User: What is the target, and where does the binder sit?

Model: The target is a putative nucleotidyltransferase. The binder, a nanobody, sits on a largely helical surface with exposed hydrophobic side chains. All complexes here are computed models, so every outcome is a prediction rather than a measurement.

User: These are the sequences, numbered sequentially along each chain rather than by an antibody scheme.

Target: MQEKNRIYRARKALDNIVNRLEQDYDPEQIILFGSYAYGNPTEESDLDLLIVKDTAEPVLARWTRVRKLVSDLRKGIAFSPVIITPSELKNRLEKRDPFFEEIIRRGKKLYVRQGIKPA

Starting nanobody: QVQLQESGGGLVQPGGSLRLSCAASGFTINEYPMYWVRQAPEKGLEWVSTIDSGGGTTYYKDSVKGRFTVSRDNAKNTLYLQMNSLKPEDAAQYYCARLPDYSPGYRLEIYRGQGTQVTVSS

What does L to N at position 108 of the nanobody do?

Model: Binder L108, in CDR3, rests against target L60 and W63. The substitution is predicted to weaken binding greatly. No reliable pose emerges, probably because a polar amide suits this hydrophobic patch poorly.

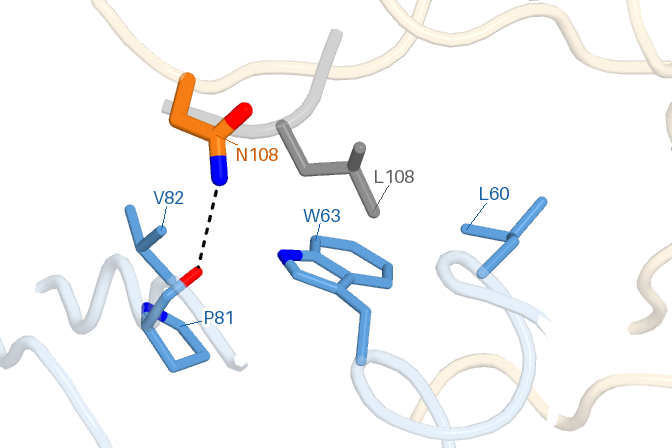
L to N at position 108, with the old side chain gray, the new one orange, and target L60, W63, P81 and V82 blue. Here and below, any dashes link polar atoms that lie close in one sampled model; the discussion ignores those that don't recur across predictions.

User: What about T to A at position 50, R to E at 107 and L to Y at 108?

Model: Binder T50 touches target P58, R107 meets target D46, and L108 covers target L60 and W63. The predicted effect is strongly negative, and the pose is uncertain. Charge repulsion or tyrosine's bulk could be responsible, but neither is isolated.

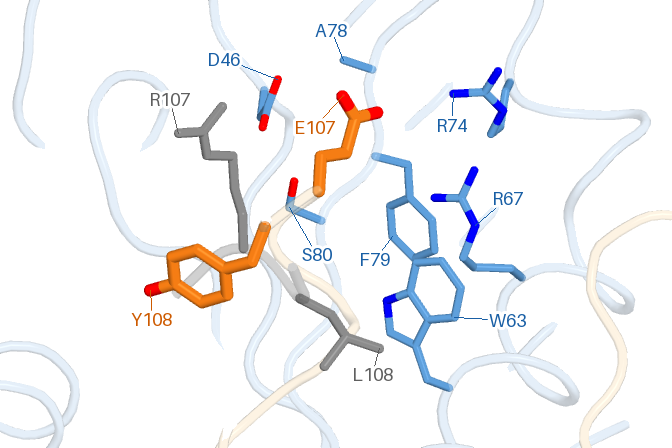
L to Y at position 108 and R to E at 107, overlaid on the earlier pose near target D46 and W63.

User: And T to S at position 50, A to T at 97 and L to P at 108?

Model: Binder T50 and L108 have the contacts just described, while A97 grazes target L60. Predicted affinity falls sharply, with no dependable placement. Proline may distort CDR3, though the other substitutions could contribute.

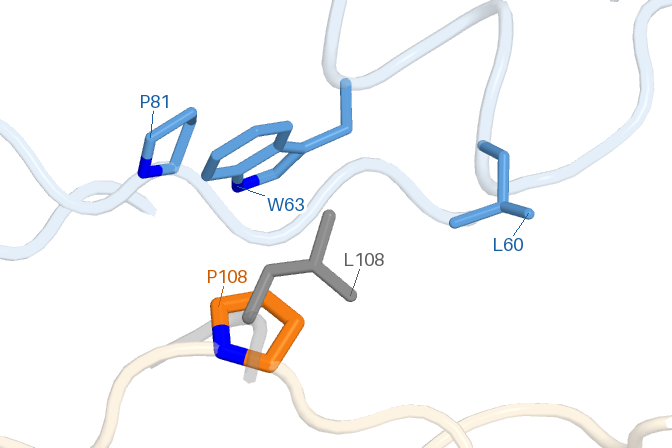
L to P at position 108, beside target L60, W63 and P81.

User: How about S to A at position 53, P to G at 104 and L to V at 108?

Model: Of these, only L108 steadily touches the target, at L60 and W63. The variant is computed to be favorable and becomes the template. V108 keeps both contacts, and G104 brushes target R92. Binder W47 gains target T64 and binder Y106 gains target F100, although binder K61 nears the like-charged target K68. A smaller hydrophobic residue or a freer loop may improve the fit.

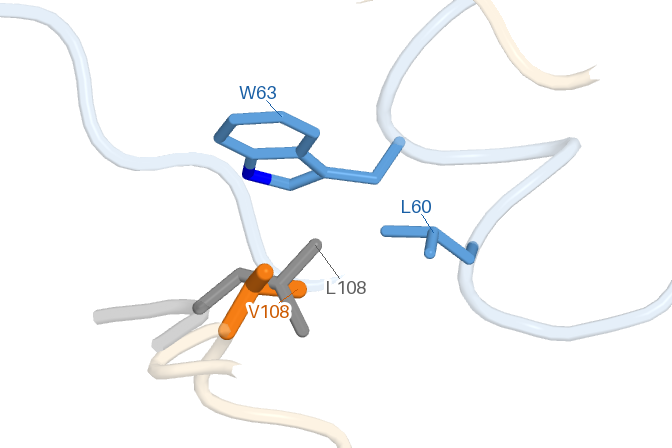
L to V at position 108, beside target L60 and W63.

User: What follows from Y to F at position 35, S to G at 103 and G to S at 104?

Model: Binder Y35, in CDR1, lies against target P58 and L60 and hydrogen-bonds to the backbone of target V59. S103 skims target R92, F99 and F100, and G104 skims that same arginine. The variant is predicted to destabilize the complex severely, leaving no trustworthy pose. Losing the tyrosine hydroxyl is a plausible cause, though the loop also changes.

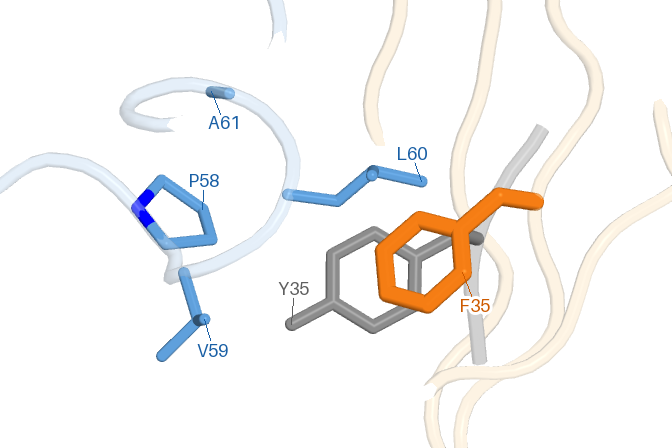
Y to F at position 35, near target P58, V59, L60 and A61.

User: And Y to S at position 35 with T to I at 50?

Model: Both original residues touch target P58, and Y35 also engages target V59 and L60. Predicted affinity drops steeply, and the pose is unresolved. Serine is probably too short to replace tyrosine, and isoleucine may crowd the target's proline.

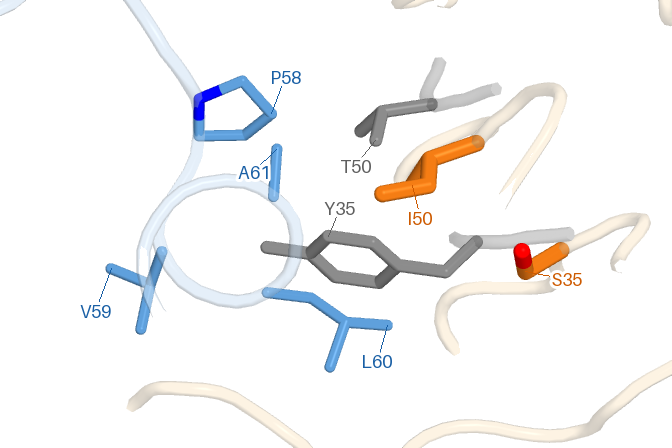
Y to S at position 35 and T to I at 50, near target P58, V59 and L60.

User: What about Y to G at position 59, S to M at 103 and G to R at 105?

Model: Binder Y59 leans on target P58, S103 lightly meets target R92, F99 and F100, and G105 grazes target V59. This is computed to be highly unfavorable. Without a reliable pose, lost aromatic packing and added loop bulk are only possible explanations.

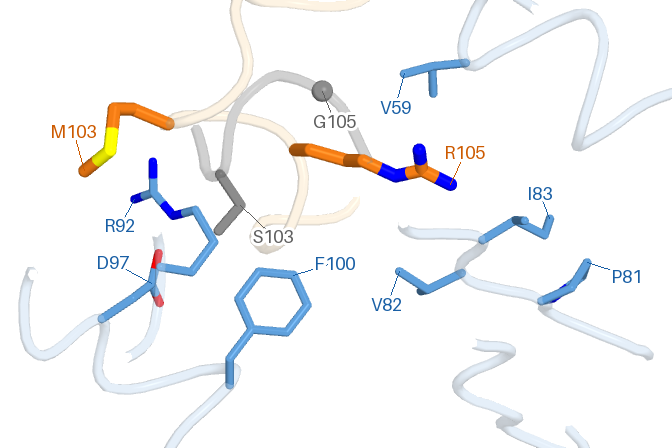
G to R at position 105 and S to M at 103, with target V59, I83, R92, D97 and F100.

User: And Y to V at position 59 with S to Q at 103?

Model: Again, binder Y59 covers target P58, while S103 makes only glancing contacts. The predicted effect is strongly negative, with no settled pose. Both variants lacking this tyrosine fare badly, suggesting its ring matters, but both also alter position 103.

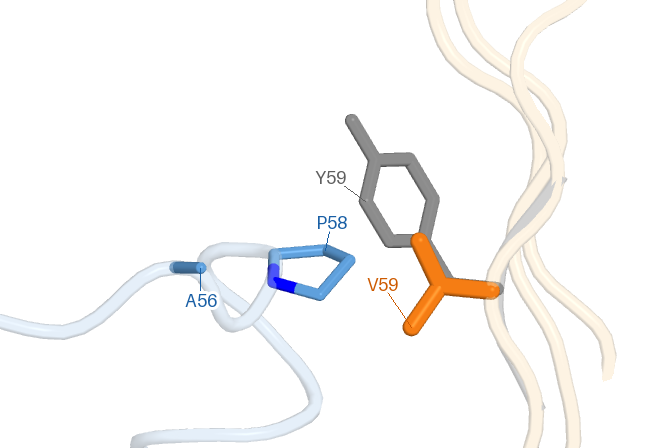
Y to V at position 59, overlaid on the earlier pose near target A56 and P58.

User: What does L to I at position 99 do alone?

Model: In the template, L99 touches target V59. The substitution is predicted to strengthen binding and is carried forward. I99 reaches both V59 and L60 on the target, and binder K61 no longer sits near target K68. Isoleucine's branching may fit this surface better.

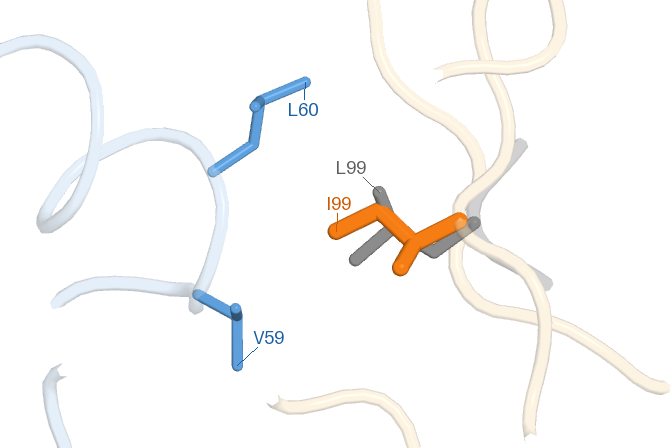
L to I at position 99, beside target V59 and L60.

User: And S to H at position 103?

Model: Binder S103 now rests against target F99. Predicted affinity rises, making this variant the template. H103 keeps the same partner, and its ring may offer the phenylalanine more surface.

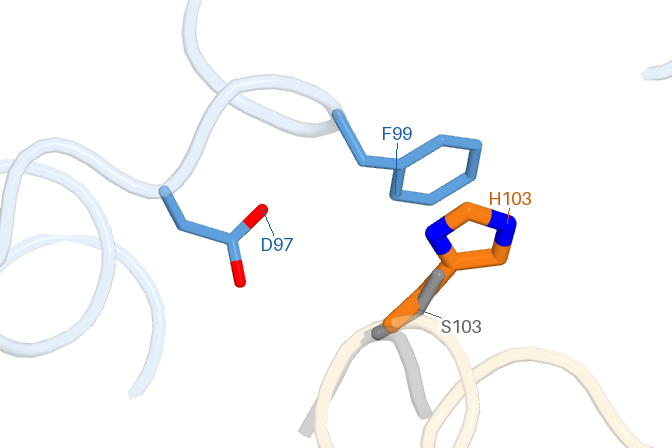
S to H at position 103, beside target D97 and F99.

User: What about I to V at position 29 with I to L at 99?

Model: Binder I29 has no steady target contact, while I99 touches target V59 and L60. The pair is predicted to weaken binding greatly. L99 retains only V59, binder Y106 loses target R92, and binder I110 loses target W63. CDR3 may shift, but either substitution could be the cause.

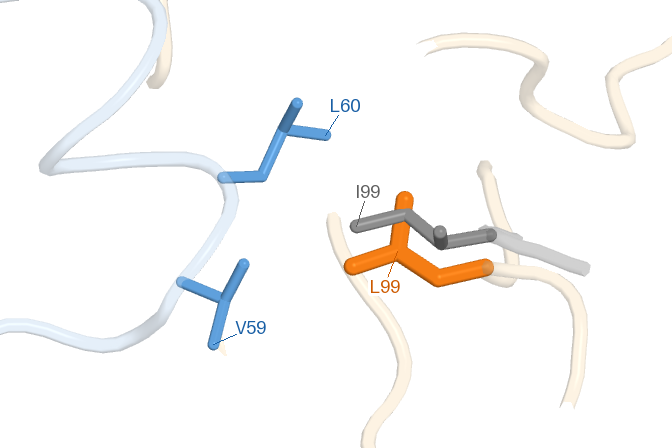
I to L at position 99, beside target V59 and L60.

User: And N to I at position 30, I to L at 99 and P to S at 100?

Model: Binder N30 and P100 make no lasting target contact, and I99 again meets target V59 and L60. This variant is predicted to stabilize the complex and becomes the template. Here L99 keeps both contacts, and binder Y35 adds a hydrogen bond to the backbone of target L60. Leucine's fit apparently depends on its surroundings, and removing the adjacent proline may let the loop adjust.

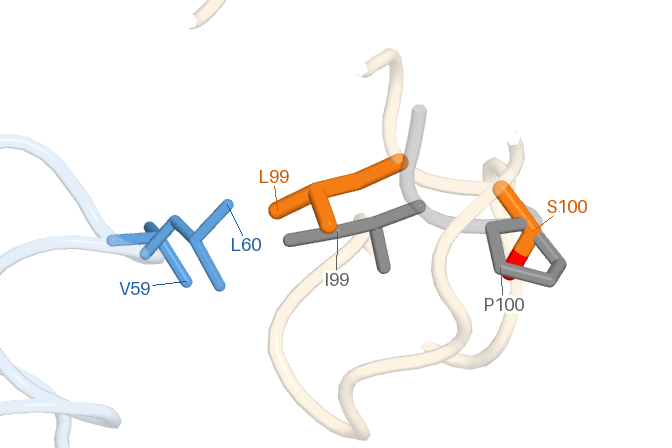
I to L at position 99 and P to S at 100, with target V59 and L60.

User: How about E to D at position 31 with Y to A at 102?

Model: Neither residue consistently touches the target. The predicted effect is positive, and both substitutions join the template. The new residues also lack steady contacts, and binder R107 loses a salt bridge to target D48, so the contacts do not explain the gain.

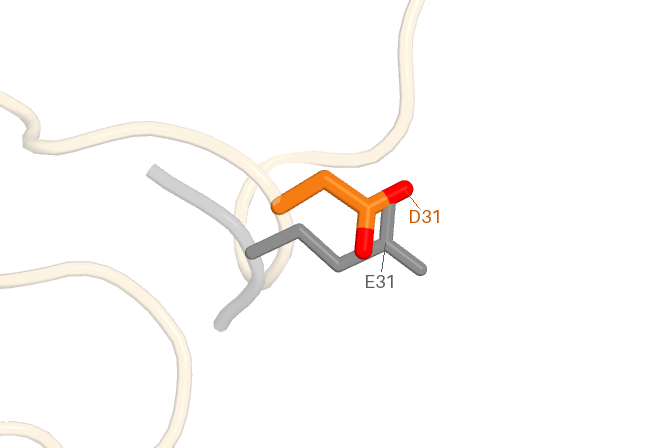
E to D at position 31, with no target residue close enough to draw.

User: What happens with V to L at position 108?

Model: Binder V108 currently sits against target W63. Restoring leucine is computed to be very unfavorable. L108 touches target L60 as well as W63, but binder Y35 loses its hydrogen bond to the L60 backbone. The larger side chain may push the interface out of alignment.

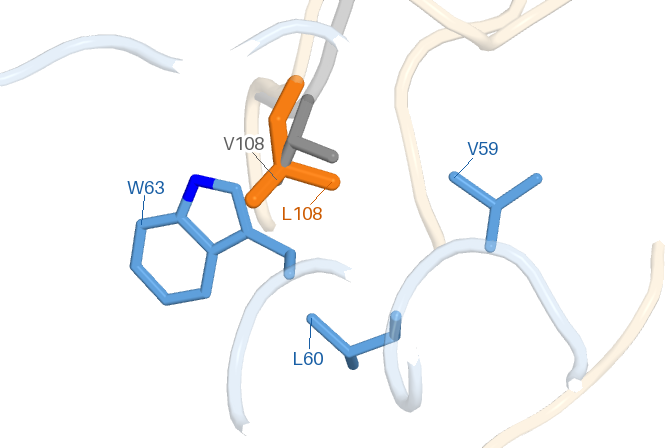
V to L at position 108, near target V59, L60 and W63.

User: And Y to I at position 35?

Model: Binder Y35 contacts target P58 and L60 and hydrogen-bonds to the target backbone at V59 and L60. Predicted affinity falls sharply, and no credible pose remains. Isoleucine, like phenylalanine and serine, presumably cannot supply both reach and a hydroxyl.

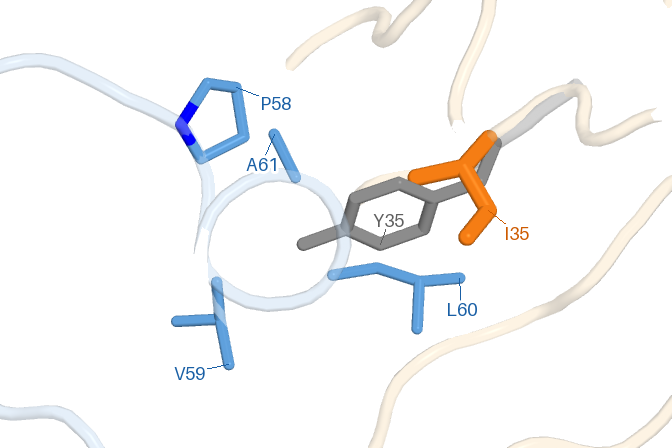
Y to I at position 35, overlaid on the earlier pose near target P58, V59 and L60.

User: What about D to E at position 52, A to P at 53 and E to K at 109?

Model: None has a steady target contact. The predicted effect is neutral, so the template stays. The replacements gain no steady contacts, which may explain the tolerance, although binder Y35 loses its bond to the target L60 backbone. That bond alone therefore seems not to be decisive.

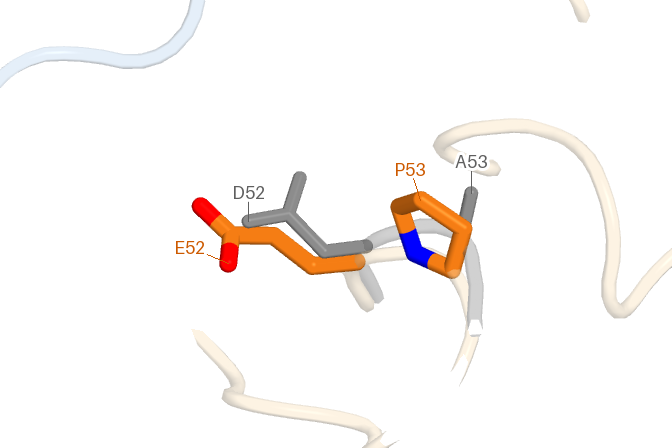
D to E at position 52 and A to P at 53, with no target residue close enough to draw.

User: Which design is best overall?

Model: It is the template that gains D31 and A102, and it also carries I30, A53, S100, H103, G104 and V108. Its predicted binding is far better than the starting nanobody's, and its interface is modeled with confidence.

Final nanobody: QVQLQESGGGLVQPGGSLRLSCAASGFTIIDYPMYWVRQAPEKGLEWVSTIDAGGGTTYYKDSVKGRFTVSRDNAKNTLYLQMNSLKPEDAAQYYCARLSDAHGGYRVEIYRGQGTQVTVSS

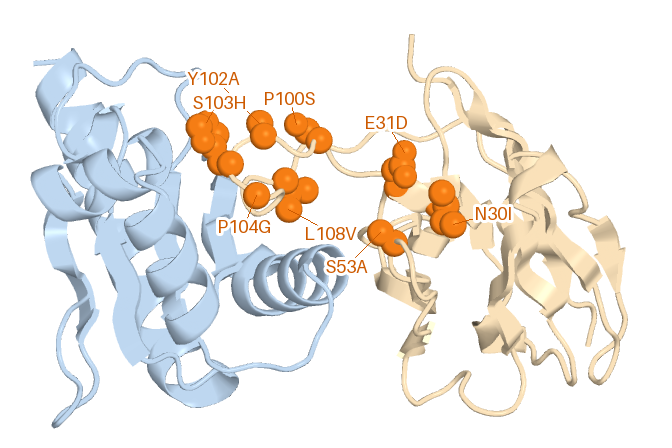
The final complex, with the target pale blue, the binder pale orange, and side chains that differ from the start as orange spheres.

User: What does this target want from a binder?

Model: The predictions favor close, mostly hydrophobic packing around target P58, V59, L60 and W63. Binder Y35 supplies both a ring and hydrogen bonds to the target backbone. Binder W47, T50 and Y59 surround target P58, while binder V37, L99 and I110 cover target L60. Position 108 does best with a compact valine against target W63, and position 99 takes leucine or isoleucine depending on context.

At a second patch, the models favor rings. Binder H103 meets target F99 and hydrogen-bonds to target D97, and binder Y106 lies against target V59, I84, E88, R92 and F100.

The predictions argue against replacing binder Y35 or putting asparagine or leucine at 108. Tyrosine or proline at 108 and substitutions at binder positions 50 and 59 also look risky, though that evidence comes only from combined changes.